Student: The target is a TIGR04076 family protein: MVNIIQLRRIEVGAPYKVKITVVKKTFHSDLVEQYSDCAENWRETSTGNNPNCCHAFDIGHEFISDGTHMPENFPDAPWVDIQKYVFILGRGGNMLGTKEGTFVTNCTDGFRPVTYKLERIEN

The starting minibinder is: GESLEELLFKLVDVYLEVFPNVDVNDKAIFEAVGLYQYGDDEERAERHYEAFIEAIEAKEENGEISEEVAEELIELAEQIFEAITS

The two are predicted to dock like this:
Amino acid sequence: MVNIIQLRRIEVGAPYKVKITVVKKTFHSDLVEQYSDCAENWRETSTGNNPNCCHAFDIGHEFISDGTHMPENFPDAPWVDIQKYVFILGRGGNMLGTKEGTFVTNCTDGFRPVTYKLERIEN
Amino acid sequence: GESLEELLFKLVDVYLEVFPNVDVNDKAIFEAVGLYQYGDDEERAERHYEAFIEAIEAKEENGEISEEVAEELIELAEQIFEAITS
Repeated sequence: MVNIIQLRRIEVGAPYKVKITVVKKTFHSDLVEQYSDCAENWRETSTGNNPNCCHAFDIGHEFISDGTHMPENFPDAPWVDIQKYVFILGRGGNMLGTKEGTFVTNCTDGFRPVTYKLERIEN
Repeated sequence: GESLEELLFKLVDVYLEVFPNVDVNDKAIFEAVGLYQYGDDEERAERHYEAFIEAIEAKEENGEISEEVAEELIELAEQIFEAITS
């Protein structure tokens, strides 16, 4: 009795996991040339040698969130940008204008945005 | 009681029952998420709380949600804000 009740309550009440996939890395060379203080530095640093940089991960790299918290090794800055969407998907909601259980968004780096696919998955 | 996460889950669940498809510009639900996200900054949390209340009251006034749903959402937001500031 107690085990069955706990399993049913946990399953019903737990958020869905959300998979975060790097799907695109963009470098806006026109904006970098026009508005940055040093285009050469921006091009050189876009390779992501810093492990907390969103550019540190290759296209296709995946992270799993529990639907609420930042995944292990996911960088803090882009987490601030996308956490709200992870929360919506994790509670079973959808983002308007996208396929059910998915969203596509990016970090707030205006010169070198990394695009993520967010995807609700089974617990 | 209830944890901040449990209160936020309840609030989000109530909201999603009425609005299951969320616009990126939705100011109501993302103000509620902001309460949770920035709870360590009491002044910022207060701004999110007040903005959420105003957005929900506007939705009730224009008929997007019932008085009963608005009251439930507002009560949950109050509990979250009280937990943050206590």

Tutor: Every structure and every effect on binding here is a computed prediction, not a measurement.

Student: Binder Phe30, in helix 2, rests against target Lys84, Tyr85 and Ile88. Is the F30W candidate's counterpart with an acid, F30D, expected to bind worse than the start?

Tutor: Yes, far worse. Asp30 forms a salt bridge with target Lys84 but gives up the ring's packing. A charge pair apparently cannot replace nonpolar cover on this target helix.

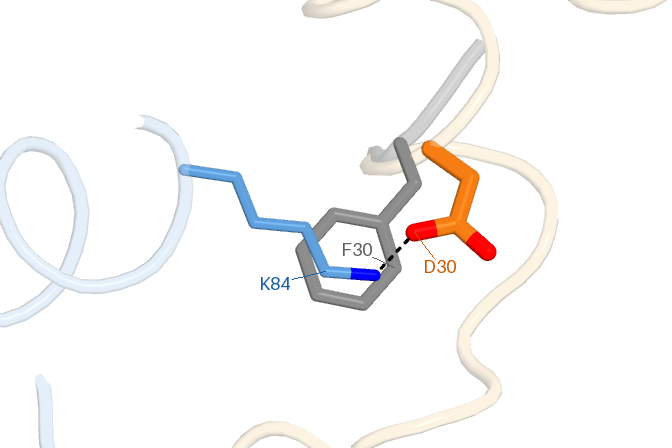
F30D near target Lys84, with the old binder laid onto the new pose, the old side chain gray, the new one orange and target residues blue. These views use one predicted model apiece and draw its polar contacts as dashes; only those that persist from model to model count as bonds in the text.

Student: Binder Val22, in the loop, touches target Ile88 and Met95 and makes backbone hydrogen bonds with Asn94 and Leu96. Is V22L predicted to be worse at binding than the start, still the current lead?

Tutor: Yes, much worse. Leu22 keeps those contacts, but binder Asp23 loses target Leu96, and binder Ile29 loses target Ile88. The longer side chain may push its neighbours out of place.

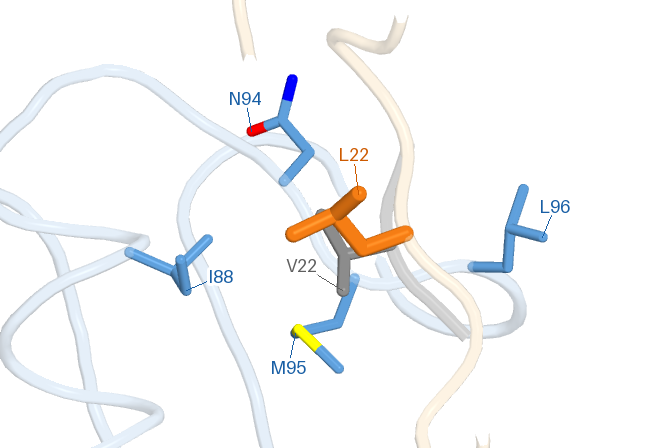
V22L with target Ile88, Asn94, Met95 and Leu96.

Student: In that loop, Pro20 bonds backbone to backbone with target Asn94, while binder Asn21 grazes target Asn94 and Leu96. With P20V/N21R, would predicted binding get stronger?

Tutor: No, it would weaken instead. Arg21 lies along target Asn94, Met95 and Leu96 and hydrogen-bonds to the backbone of Met95 and Thr98, but Val20 loses the bond to Asn94. Proline's rigidity may hold the loop in register, though either replacement could be responsible.

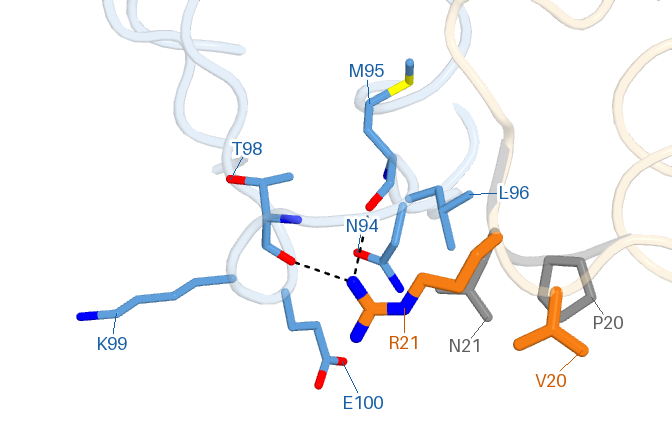
P20V/N21R with target Asn94, Met95, Leu96 and Thr98.

Student: Binder Leu8, in helix 1, leans on target Phe87. Does L8A reduce the modelled affinity?

Tutor: No, it raises it, and this candidate becomes the current lead. Ala8 hardly reaches Phe87. Binder Glu17 now meets target Arg8, while binder Glu5 loses its hydrogen bond to target His69. A smaller side chain may let the helix settle better, but the contacts offer no clear explanation.

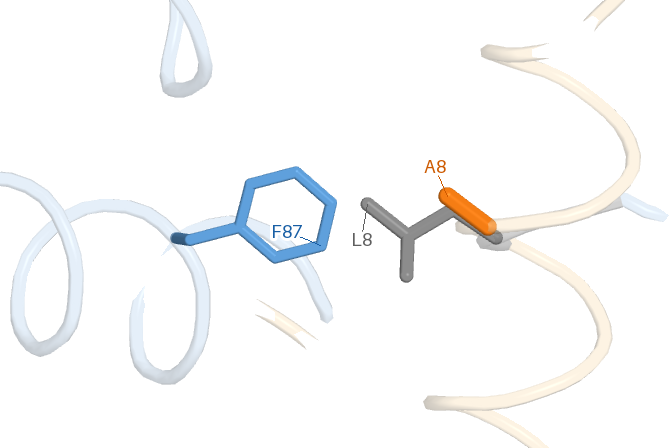
L8A beside target Phe87, with the old binder laid onto the new pose.

Student: Binder Asp13, in helix 1, forms a salt bridge with target Arg91. Does D13E tend to improve or spoil predicted binding?

Tutor: It spoils it badly. Glu13 still touches Arg91, but the salt bridge is gone, and binder Val12 comes off target Phe87. Since the charge is unchanged, the pairing probably depends on aspartate's shorter reach.

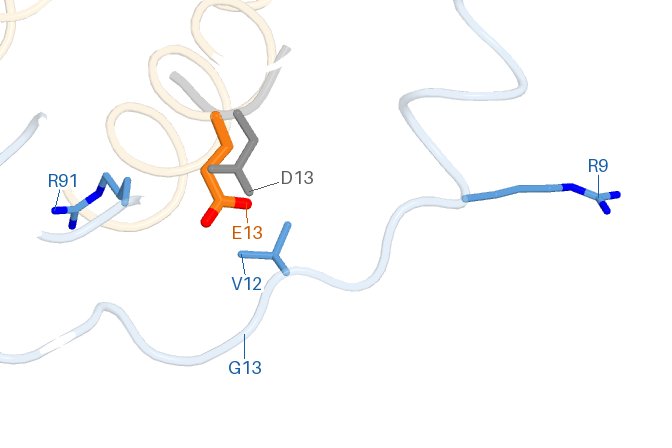
D13E with target Arg9, Val12, Gly13 and Arg91.

Student: Binder Val12 sits against target Phe87 and Arg91, while Glu68, in binder helix 4, has no lasting contact. Is V12S/E68F expected to bind worse?

Tutor: Yes, worse. Ser12 keeps Phe87 but loses Arg91, and Phe68 only brushes target Ile4. A small polar side chain probably fills valine's space poorly, although neither replacement is tested alone.

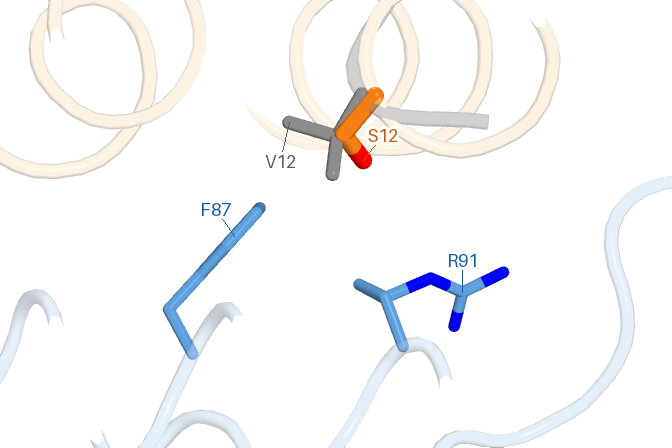
V12S with target Phe87 and Arg91.

Student: Back to binder Phe30, on target Lys84, Tyr85 and Ile88. Is F30W computed to be worse at binding than the current lead?

Tutor: Yes, far worse. Trp30 keeps those partners and adds target Met95, but binder Phe9 loses target Pro15, and binder Lys10 loses target Val12. The larger ring may disturb how the binder sits. Together with F30D, this suggests that both size and nonpolar character matter here.

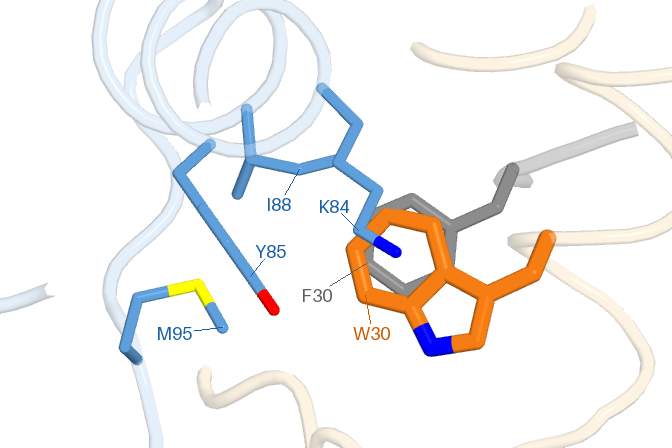
F30W with target Lys84, Tyr85, Ile88 and Met95.

Student: Binder Asn21 only skims target Asn94 and Leu96, and Glu72, in binder helix 4, has no consistent partner. If the binder carried N21L/E72P, would modelled binding strengthen?

Tutor: No, it would weaken sharply. Neither new residue gains a contact, the binder shifts, and its Glu17 leaves target Arg8. Proline lacks the backbone hydrogen that a helix relies on and may distort helix 4, though Leu21 could contribute too.

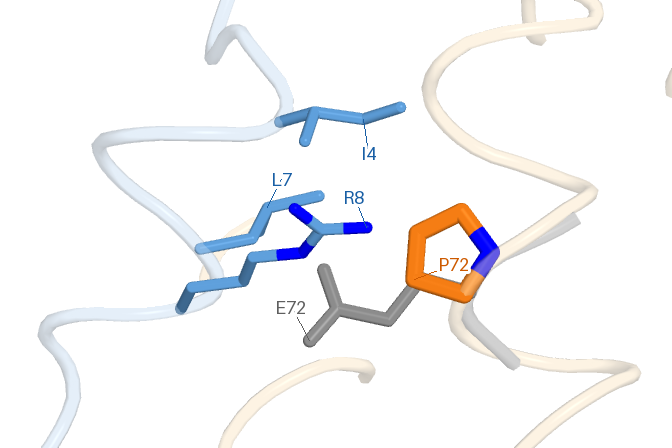
E72P near target Ile4, Leu7 and Arg8.

Student: Binder Phe9, in helix 1, nestles among target Val12, Pro15, Phe87 and Arg91, and binder Asp13 pairs with that arginine. Does F9W/D13W reduce predicted affinity?

Tutor: Yes, greatly. Trp9 hydrogen-bonds to target Thr68 and keeps Arg91 but leaves its other partners. Trp13 lies against target Val12 and Arg91, with no salt bridge. The added bulk seems a poor exchange for the original fit and charge pairing.

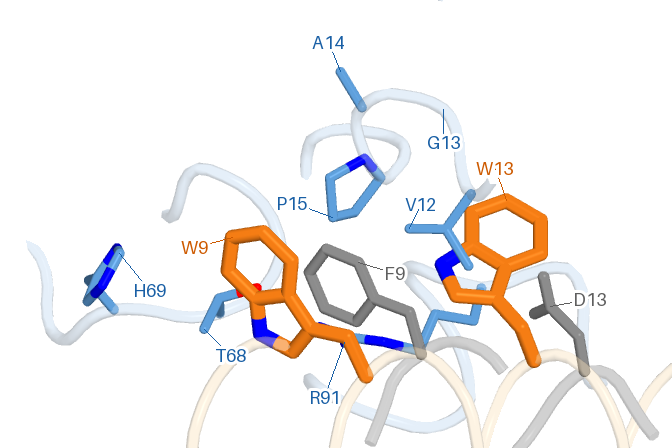
F9W/D13W with target Val12, Pro15, Thr68 and Arg91.

Student: Binder Val69, in helix 4, makes no stable contact with the target. Is V69E predicted to improve or spoil binding?

Tutor: To spoil it severely. Glu69 finds no partner either, while binder Phe9 and Lys10 lose target Pro15 and Val12, respectively. Direct contacts don't explain this; perhaps the charge upsets the binder's own packing.

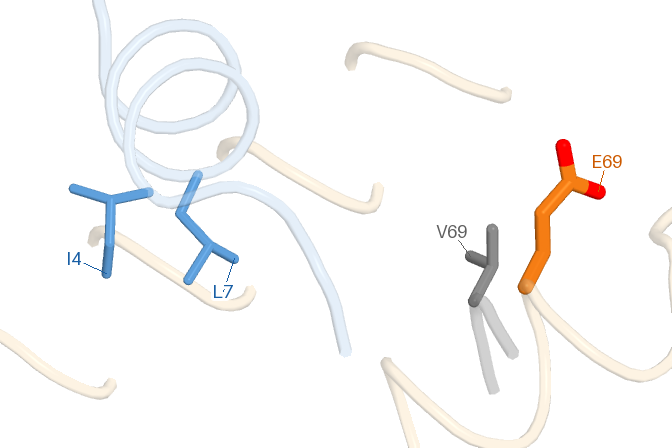
V69E near target Ile4 and Leu7.

Student: Binder Phe9 touches target Val12, Pro15, Phe87 and Arg91, whereas binder Glu68 has no regular partner. Is F9I/E68Y expected to bind worse?

Tutor: Yes, much worse. Ile9 retains only Phe87, and Tyr68 makes no lasting contact. Losing the broad aromatic ring is a plausible cause, though the replacements' effects cannot be separated.

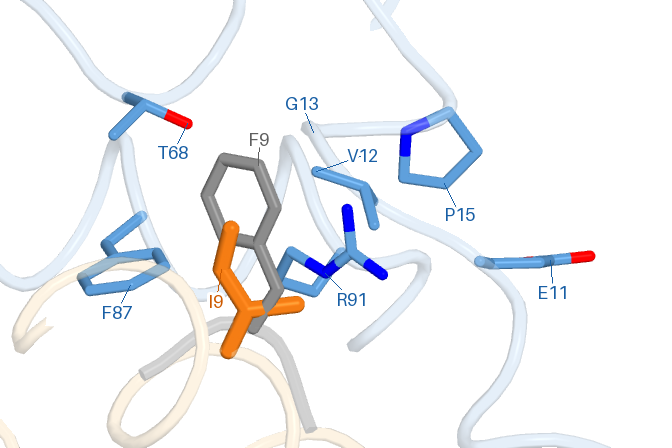
F9I with target Val12, Pro15, Phe87 and Arg91.

Student: D13Y replaces the binder aspartate paired with target Arg91. Is this candidate predicted to be worse at binding than the current lead?

Tutor: Yes, by a wide margin. Tyr13 contacts target Ile10 and Val12 instead, and binder Phe9 loses target Phe87. As with glutamate and tryptophan here, the salt bridge disappears, which suggests that packing does not make up for it.

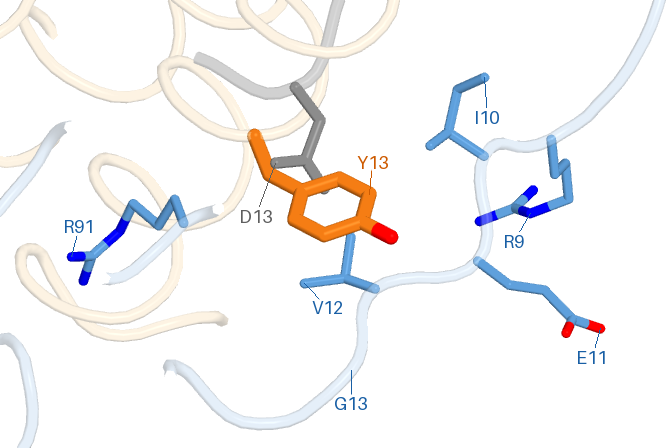
D13Y with target Ile10, Val12 and Arg91.

Student: Binder Glu5, in helix 1, lightly touches target Thr68 and His69, and binder Phe9 spans target Val12, Pro15, Phe87 and Arg91. Would E5D/F9V strengthen computed binding?

Tutor: No, it would weaken it greatly. Asp5 just grazes target Val12, and Val9 loses Pro15 and Phe87. Valine seems too small to bridge this patch, although the shorter acid may share the blame.

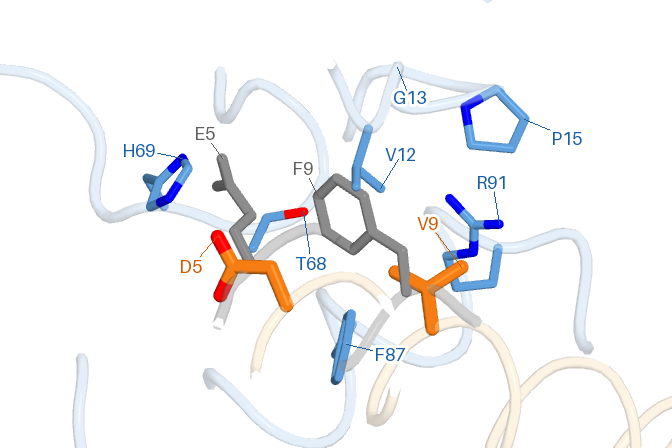
E5D/F9V with target Val12, Pro15, Thr68, His69, Phe87 and Arg91.

Student: Binder Glu17, in helix 1, rests on target Arg8, while Glu31, in binder helix 2, has no persistent contact. Does E17S/E31R reduce the expected affinity?

Tutor: No, it raises it, so both replacements join L8A in the current lead. Neither Ser17 nor Arg31 holds on to the target, so their contacts don't explain the gain. The binder's reduced negative charge might help, but neither replacement can be credited alone.

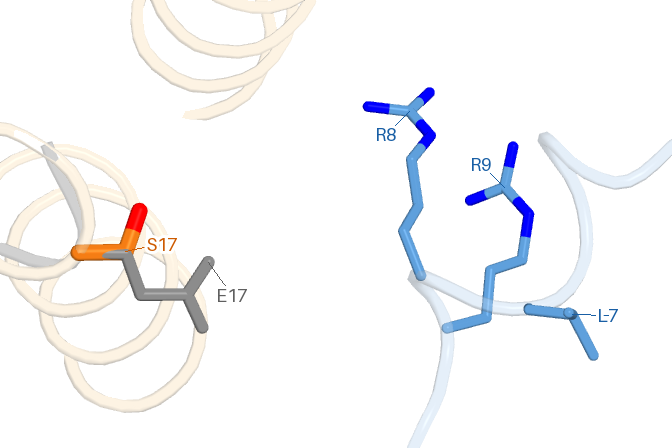
E17S near target Leu7, Arg8 and Arg9.

Student: Binder Val24, in the loop, touches target Phe103. Does V24L tend to improve or spoil modelled binding?

Tutor: It seems to do neither, so the current lead keeps valine. Leu24 holds Phe103 and adds target Met95, but binder Val22 loses target Ile88 and Met95. The gain and loss may cancel.

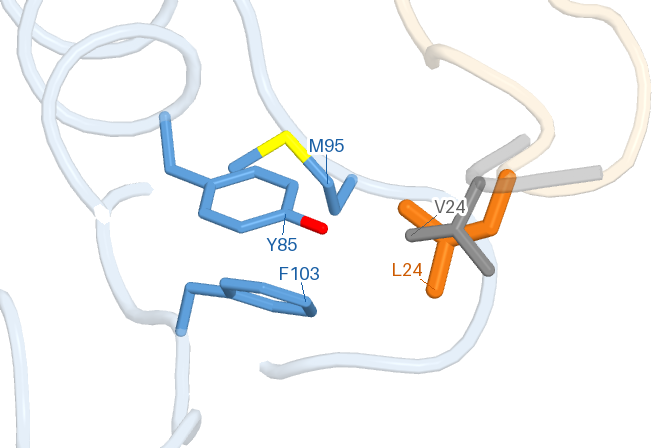
V24L with target Tyr85, Met95 and Phe103.

Student: Binder Ala8 scarcely reaches target Phe87, and Asp23, in the binder loop, lies against target Leu96. Is A8F/D23S predicted to bind worse?

Tutor: Yes, worse. Phe8 presses against Phe87, while Ser23 only brushes target Met95 and Leu96. The binder shifts, and its Phe9 loses target Val12 and Pro15. Bulk at position 8 may displace helix 1, consistent with L8A, though the looser loop contact could also matter.

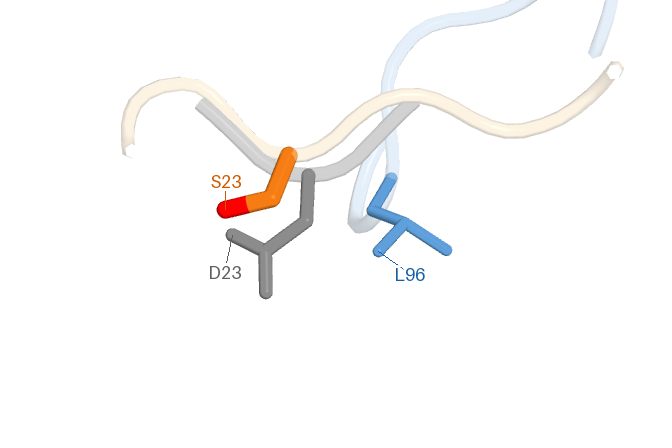
D23S beside target Leu96.

Student: Which design is best overall?

Tutor: The one carrying L8A/E17S/E31R, predicted to bind far better than the start, with a confidently modelled interface: GESLEELAFKLVDVYLSVFPNVDVNDKAIFRAVGLYQYGDDEERAERHYEAFIEAIEAKEENGEISEEVAEELIELAEQIFEAITS

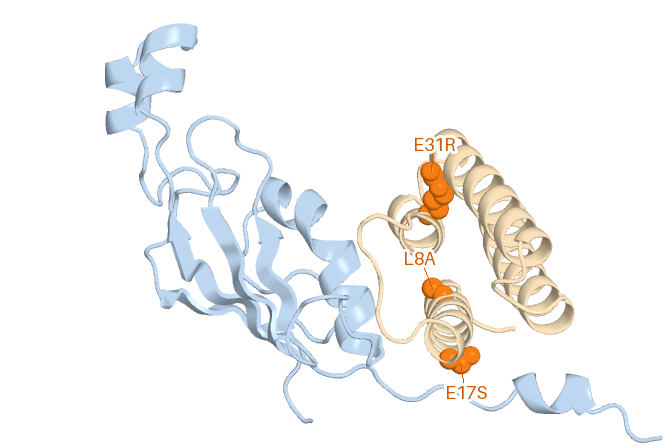
The whole final complex, with the target pale blue, the binder pale orange and the L8A/E17S/E31R side chains as orange spheres.

Student: What does this target want from a binder?

Tutor: The predictions favor closely fitted nonpolar packing around target Phe87 and Ile88, beside a salt bridge to Arg91. In binder helix 1, that means phenylalanine at 9, valine at 12, leucine at 16 and a short acid, aspartate, at 13, with a small residue at 8. In helix 2, binder Phe30 covers target Lys84, Tyr85 and Ile88, supported by binder Ile29, Val33 and Tyr36.

In the binder loop, they favor Pro20 and a compact Val22, whose backbones pair with target Asn94 and Leu96, while position 24 accepts valine or leucine against target Phe103. Binder Ser17 and Arg31 are favored as a pair. In the best design, binder Glu72 and Glu75 also form salt bridges with target Arg8.

The predictions argue against replacing binder Asp13, enlarging Val22 or Phe30, and putting an acid at 30 or 69. Less certainly, because those replacements come paired with others, they argue against changing Phe9 or placing proline in helix 4. Extra contacts from a bigger side chain are not expected to help if they unseat its neighbours.